# Fifteen substitution sets at an antibody interface

The target is a KEOPS complex subunit from a Candidatus Jordarchaeia archaeon.

Target sequence: MVQIKASINIECQNQKQAEIITKSLTPDNKPLPENISIDMSFKGREVKIVVECICRIETFISTLDDILASICLTESLISLAER

Starting antibody Fv, with heavy (HC) and light (LC) chains each numbered sequentially: VH: QVQLQESGPGLVKPSETLSLTCTVSGGSISGGNDRWGWIRQPPGKGLEWIGSIRSGGITNYNPSLKSRVTISVDTSKNQFSLKMNSMTAADTAVYYCARQKSYYDGGYYYYGTRFFDYWGQGTLVTVSS VL: QSALTQPPSVSGAPGQRVAISCTGSSANDWDDYYTHWYQQLPRTAPKLLIYGNDKRPSGVPDRFSGSQSGTSASLVITGLQPEDEADYFCQSYDIVLTRAVFGTGTKVTVL

This is the structural model for those sequences.
């Protein structure tokens, strides 16, 4: 069993986008499994996401895919609202 | 209210391994986003974070100590533990266990920082022959 | 290794204002925007005093206040009282390195 860690940095177009992405990524009413930790913050235009787990690599990749999919959806919704 | 209590030997010989246990009462180590940390303080000196653990086993260690530190958790006993190998006189200190909380602003869904809200009373560990 | 820099001591008479600075070596050492503060009375464990720059846990008097700007933070005690004589430590947290860092500590003496 190994501990896996990844850091994701996203540079947004502006601070408002960084804030929206950060606040949209974790619907906090769902507890994470005890073997997974997700931390995130934003500063200026930058979003920082840190994912840690004790899991198989396949589970870690799936967790990352879910996070990235949520970011893609949020970015698309921001783009639509700006039109 | 959560309470933490350190237990273990107060005297360790040089080159031997320190083993401490922290017993948590009034709350559970399992669940939530809390982490459980060890901090030490040499007599008359400052605080040094050793490491932290989450109940699922995720650990983080001070890089300067990482090669000789192991932190573990036993959720069935509501305890977490510190082992530190190769003790020297420089490791003489009061050792504290503490709950490490994440900051959560009620209007945000993210955690940007962590702090220590409840501390044990500390146990002096002396390294001497 | 890395520690946040604090003055070794500050002093004041009862009723006066004292301030304690907490300074990082660079913005990279303080990747997290938040500073936390602890009070350690003689021969006791540290106690959380301020978290998230400026928030007081229940039971901490409002004469304690905190602020943070850039790589510098400040703890202010107004209306200084004899029971405030203690050691004070700041602390930061880096989410990327998953690392807590304490300040060097400041002894407050009430004259």

All structures and binding effects described here are computed predictions, not experimental measurements.

## 1. HC G56F and LC V96P

Together, HC G56F and LC V96P are predicted to be strongly deleterious. In the starting design, HC Gly56 in CDR-H2 lies near target Glu34, Asn35 and Ile54, while the backbone of LC Val96 in CDR-L3 hydrogen-bonds to target Lys5. The mutant has no reliable docked structure. Phenylalanine could crowd one loop, or proline could distort the other.

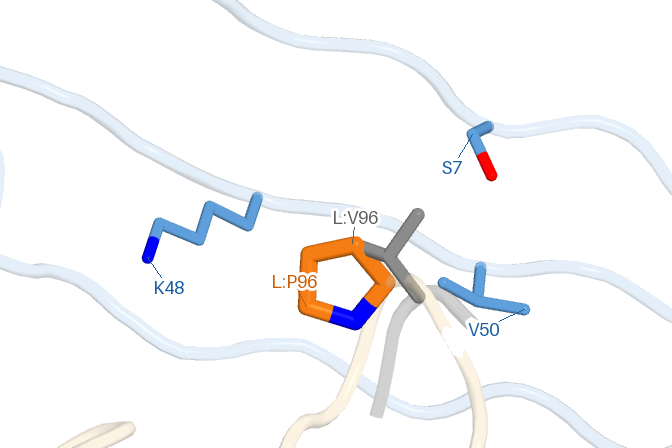
LC V96P near target Ser7, Lys48 and Val50, with the old side chain gray, the new one orange and target residues blue. Here and below, any dashes link polar atoms that lie close in one sampled model; the discussion ignores those that don't recur across predictions.

## 2. HC R35Y, G56Q and I58V

Predicted affinity is far lower with HC R35Y, G56Q and I58V. HC Arg35 in CDR-H1 normally hydrogen-bonds to target Ser37 and forms a salt bridge with Glu52, while HC Ile58 rests against both, plus target Ile36 and Ile54. Tyrosine lacks the charge, valine is shorter, and glutamine adds bulk. With the mutant's placement uncertain, any could be responsible.

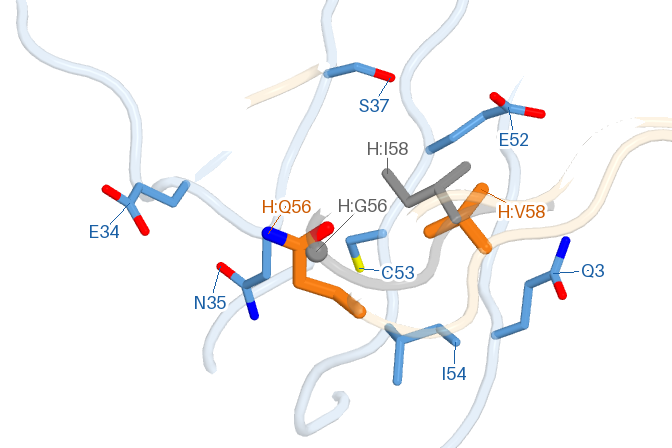
HC I58V and G56Q beside target Glu34, Asn35, Glu52 and Ile54.

## 3. HC G57A and I58L

The CDR-H2 pair HC G57A and I58L is predicted to be deleterious. HC Ala57, like the glycine, only grazes target Gln3 and Ile54. HC Leu58 keeps most of isoleucine's partners, trading target Ser37 for Gln3 and Cys53. These similar contacts do not explain the decline.

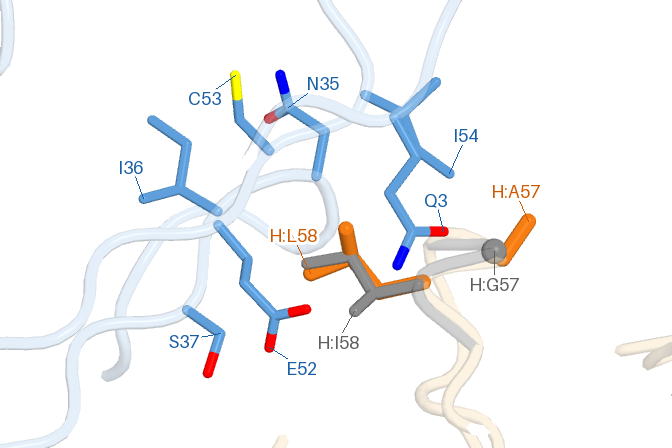
HC I58L and G57A with target Gln3, Ser37, Glu52 and Ile54.

## 4. HC R35K, HC G57F and LC T98Y

Combining HC R35K, HC G57F and LC T98Y lowers predicted affinity sharply. HC Lys35 stays positive but keeps neither of arginine's bonds. HC Phe57 lies against target Glu52, Cys53 and Ile54, and LC Tyr98 swaps a hydrogen bond to target Lys5 for one to Glu52. The antibody shifts, losing bonds to target Pro33 and Glu34, and the new aromatic contacts apparently cannot compensate.

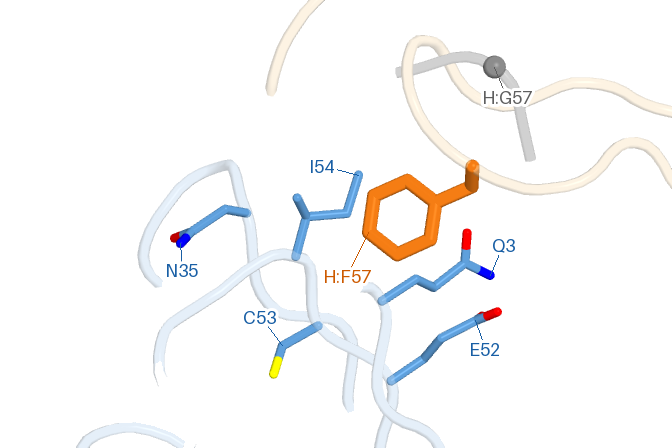
HC G57F near target Glu52, Cys53 and Ile54, with the old binder overlaid on the new pose.

## 5. HC S55T and LC T98V

HC S55T with LC T98V is predicted to be neutral. Two hydrogen bonds give way to packing: HC Thr55 leans on target Glu34, and LC Val98 contacts target Glu52 instead of bonding to Lys5. New bonds from HC Asn33 and Arg54 to the backbone of target Leu32 may offset the losses. The starting sequence remains the working design.

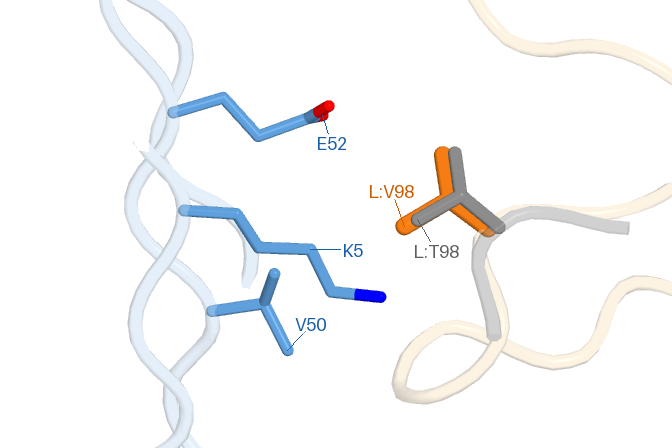
LC T98V among target Lys5, Val50 and Glu52.

## 6. HC R54K and Y111F

Predicted affinity is higher with HC R54K and Y111F. In CDR-H2, HC Lys54 keeps arginine's hydrogen bonds to the backbone of target Pro33, Glu34 and Ile36, without packing against Glu34. Its compact charged tip may suit this cluster of carbonyls. In CDR-H3, HC Phe111 lacks the backbone bond that tyrosine made with target Met40. The contacts offer no clear reason for the gain, but both substitutions enter the working design.

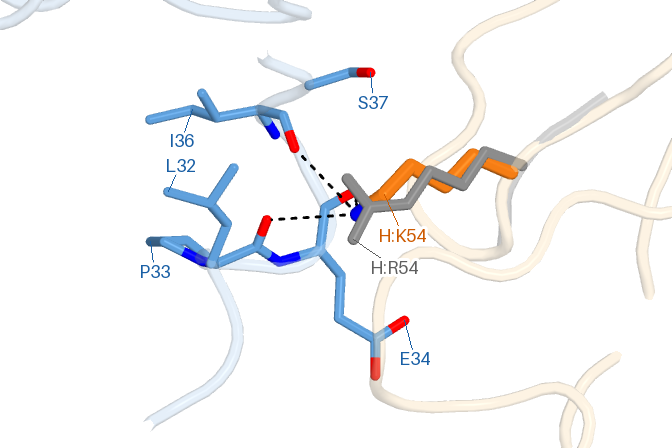
HC R54K beside target Pro33, Glu34 and Ile36.

## 7. HC F111S, HC G112S and LC W30E

The set HC F111S, HC G112S and LC W30E is predicted to be beneficial. HC Ser111 replaces a loosely engaged ring, contacting target Ser41 and hydrogen-bonding to the Phe42 backbone. HC Ser112 keeps glycine's backbone pairing with target Met40, adds a second bond there and touches Asp39. Small hydroxyl side chains plausibly suit this exposed strand.

In CDR-L1, where tryptophan only brushed target Lys43, LC Glu30 forms a salt bridge with target Lys48, though it also approaches the like-charged Glu46. All three substitutions are carried forward, their separate contributions unknown.

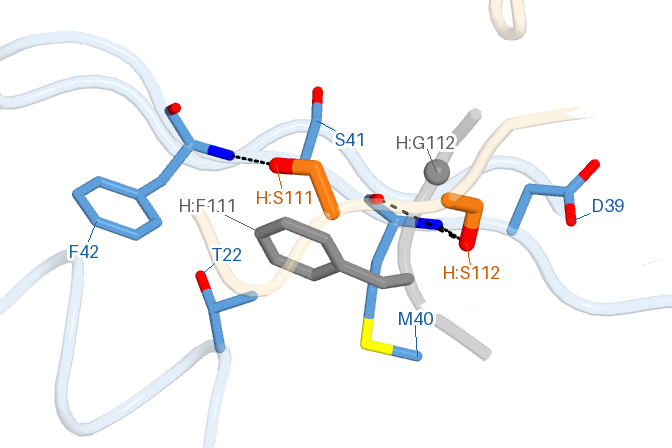
HC F111S and G112S along target Asp39, Met40, Ser41 and Phe42.

## 8. HC I58K and LC Y33Q

HC I58K and LC Y33Q cause a large drop in predicted affinity. In the working design, HC Ile58 covers a patch including target Ile36, Cys53 and Ile54, and LC Tyr33 lies against target Phe42 and Lys43, bonding to the Phe42 backbone. No dependable complex emerges for the mutant. Burying a charge or losing the ring could each be costly.

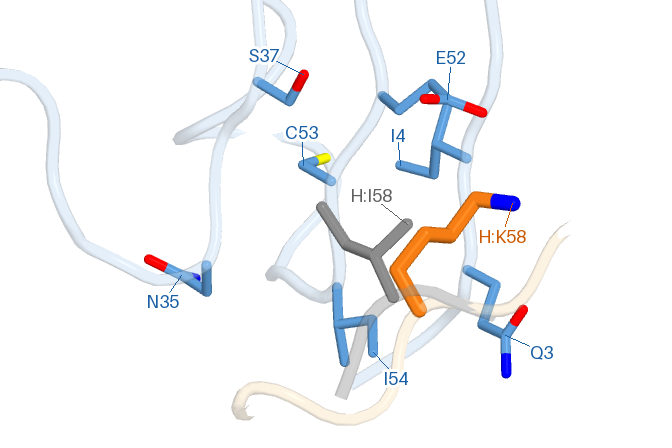
HC I58K near target Asn35, Glu52, Cys53 and Ile54.

## 9. HC R35Q, I58M and Y110K

With HC R35Q, I58M and Y110K, predicted affinity is much lower. HC Gln35 makes no lasting target contact, and HC Met58 moves toward target Gln3 and Ile4. HC Lys110 gives up tyrosine's packing on target Glu19, Lys23 and Phe42 for other neighbors, bonding to the Thr22 backbone. As the antibody shifts, HC Lys54 abandons its three backbone bonds for target Ser37 and Glu52, seemingly filling the arginine's vacancy.

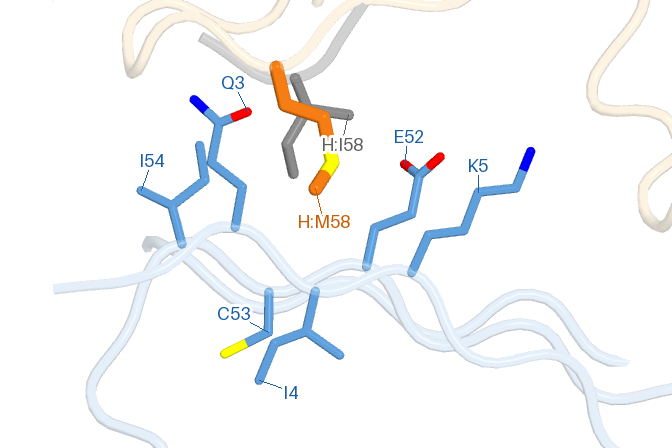
HC I58M near target Gln3, Ile4, Glu52 and Ile54, with the old binder overlaid on the new pose.

## 10. HC G31L, G57V and Y110K

A strongly deleterious effect is predicted for HC G31L, G57V and Y110K. The working design bonds to target Glu34 through the backbone of HC Gly31, and HC Gly57 sits near target Gln3 and Ile54. Branched side chains may strain these loops, and HC Lys110 could repel target Lys23. The mutant's binding mode is too uncertain to test either idea.

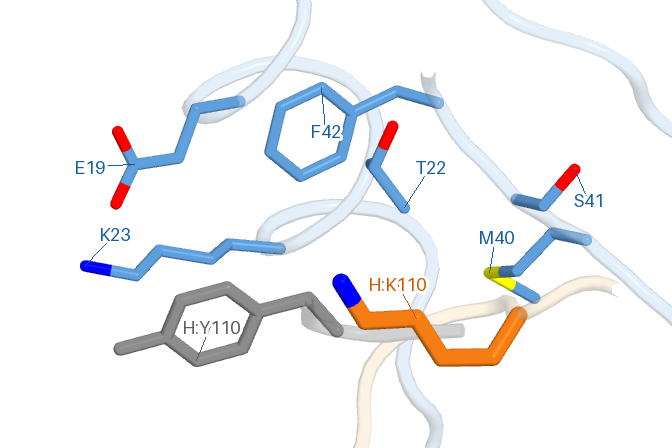
HC Y110K, overlaid on the earlier design's pose, near target Glu19, Lys23 and Phe42.

## 11. HC R35S, G57D and R114F

Predicted affinity falls steeply for HC R35S, G57D and R114F. HC Ser35 loses the salt bridge to target Glu52, HC Phe114 reduces the one with target Asp39 to simple packing, and HC Asp57 makes little contact. The complex rearranges, with HC Lys54 leaving the backbone of target Pro33 and Glu34 for those two acids. This suggests that they need positive partners.

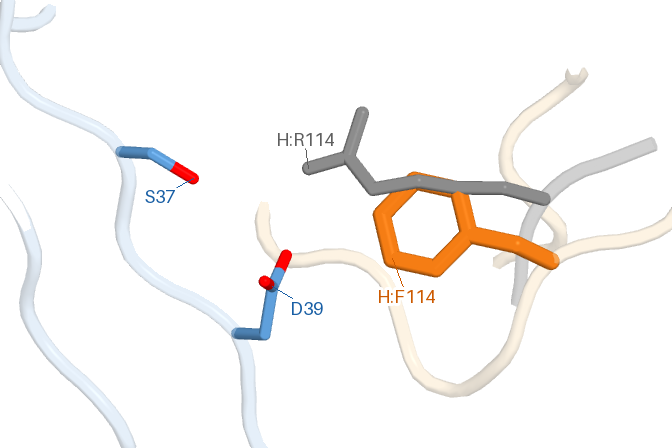
HC R114F beside target Ser37 and Asp39.

## 12. HC K54R and S55H

HC K54R with S55H is predicted to be highly deleterious. Both residues keep their hydrogen bonds and add packing against target Glu34. However, the backbones of HC Gly31 and Gly56 lose their bonds to that glutamate. Two larger side chains may crowd it, although the reversion to arginine cannot be separated from the histidine's effect.

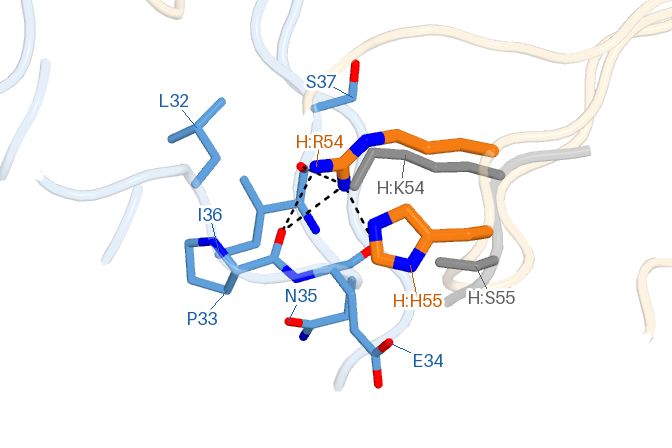
HC K54R and S55H around target Pro33, Glu34, Asn35 and Ile36.

## 13. HC R35N, HC Y110W and LC I95K

The mutant carrying HC R35N, HC Y110W and LC I95K has lower predicted affinity. HC Asn35 lets go of target Ser37 and Glu52, and HC Trp110 keeps target Lys23 and Phe42 but loses Glu19. LC Lys95 touches target Asp39 without forming a salt bridge, and forfeits isoleucine's contacts with Met40 and Val50. That nonpolar pair probably prefers a nonpolar partner.

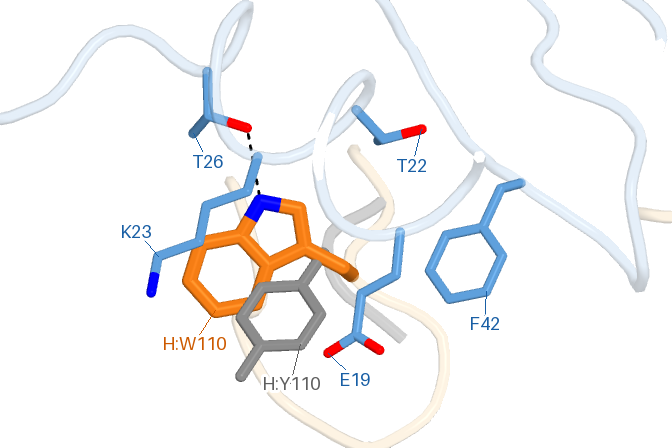
HC Y110W near target Glu19, Lys23 and Phe42.

## 14. LC Y93H, I95L and V96I

In CDR-L3, LC Y93H, I95L and V96I are together predicted to be deleterious. LC His93 loses a marginal contact with target Asp39, while LC Leu95 and Ile96 keep their predecessors' contacts and add target Lys48. Nothing local explains the result, though HC Gly56 and Tyr104 lose hydrogen bonds to target Glu34 and Thr26, respectively.

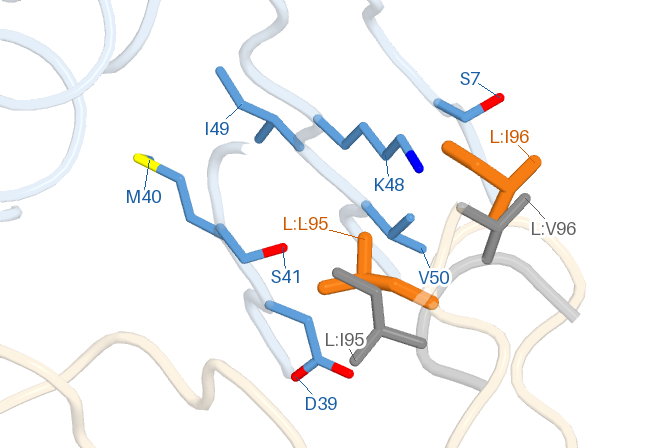
LC I95L and V96I with target Asp39, Met40, Lys48 and Val50.

## 15. HC G106S, Y109G and Y110N

The CDR-H3 substitutions HC G106S, Y109G and Y110N are predicted to be beneficial. HC Ser106, like the glycine, makes no stable target contact. HC Gly109 replaces a barely engaged tyrosine and forms a backbone-to-backbone hydrogen bond with target Lys23. HC Asn110 settles against target Lys23 and Thr26, while HC Tyr108 takes over the contact with target Phe42. Shedding two rings may let the loop approach the helix more closely. All three join the working design.

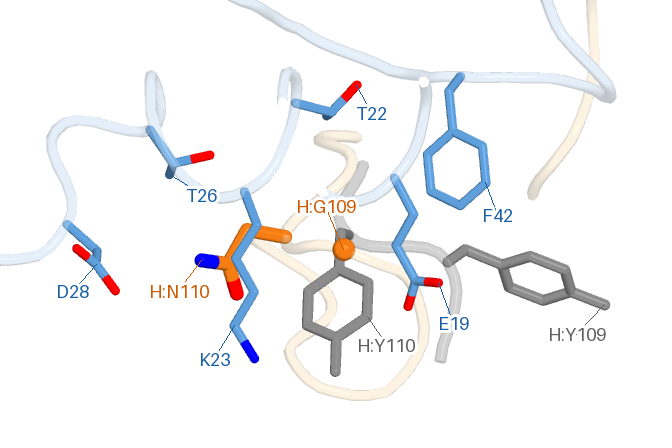
HC Y110N and Y109G near target Lys23, Thr26 and Phe42.

## The resulting design

The best design carries HC R54K, G106S, Y109G, Y110N, Y111S and G112S, plus LC W30E. Its predicted affinity is far higher than at the start, and its interface is modelled with confidence.

Final sequence: VH: QVQLQESGPGLVKPSETLSLTCTVSGGSISGGNDRWGWIRQPPGKGLEWIGSIKSGGITNYNPSLKSRVTISVDTSKNQFSLKMNSMTAADTAVYYCARQKSYYDSGYGNSSTRFFDYWGQGTLVTVSS VL: QSALTQPPSVSGAPGQRVAISCTGSSANDEDDYYTHWYQQLPRTAPKLLIYGNDKRPSGVPDRFSGSQSGTSASLVITGLQPEDEADYFCQSYDIVLTRAVFGTGTKVTVL

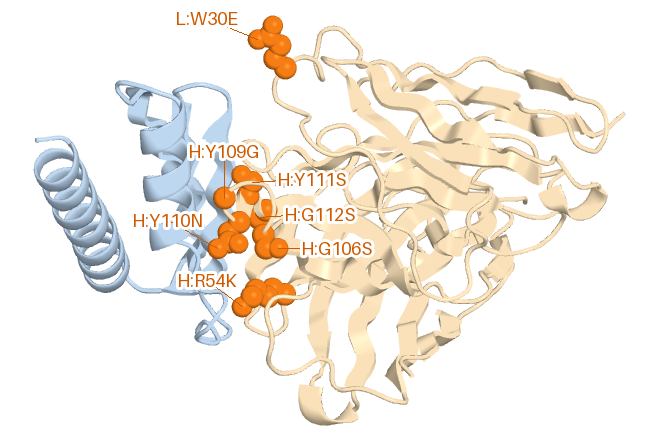
The final complex, with the target pale blue, the binder pale orange and side chains that differ from the start as orange spheres.

## What this target wants

The predictions favor arginines at HC 35 and 114, facing target Glu52 and Asp39. Every mutant replacing HC Arg35 fares worse, even with lysine, though each also carries other substitutions. Around target Glu34, they favor lysine at HC 54 for backbone bonding, a small residue at HC 55, and glycines at HC 31, 56 and 57.

The preferred packing residues are isoleucines: HC Ile58 against target Ile36 and Ile54, and LC Ile95 against target Met40 and Val50. In CDR-H3, the best design places glycine and asparagine at HC 109 and 110 beside target Lys23, and serines at HC 111 and 112 along the target's Asp39 to Phe42 strand. Acidic CDR-L1 residues suit the area around target Lys43 and Lys48, with LC Asp31 ultimately supplying the salt bridge to Lys48.

The predictions argue against removing the two arginines, adding bulk in CDR-H2 or putting charges in place of the isoleucines. Since substitutions always come in groups, these preferences describe combinations more securely than single residues.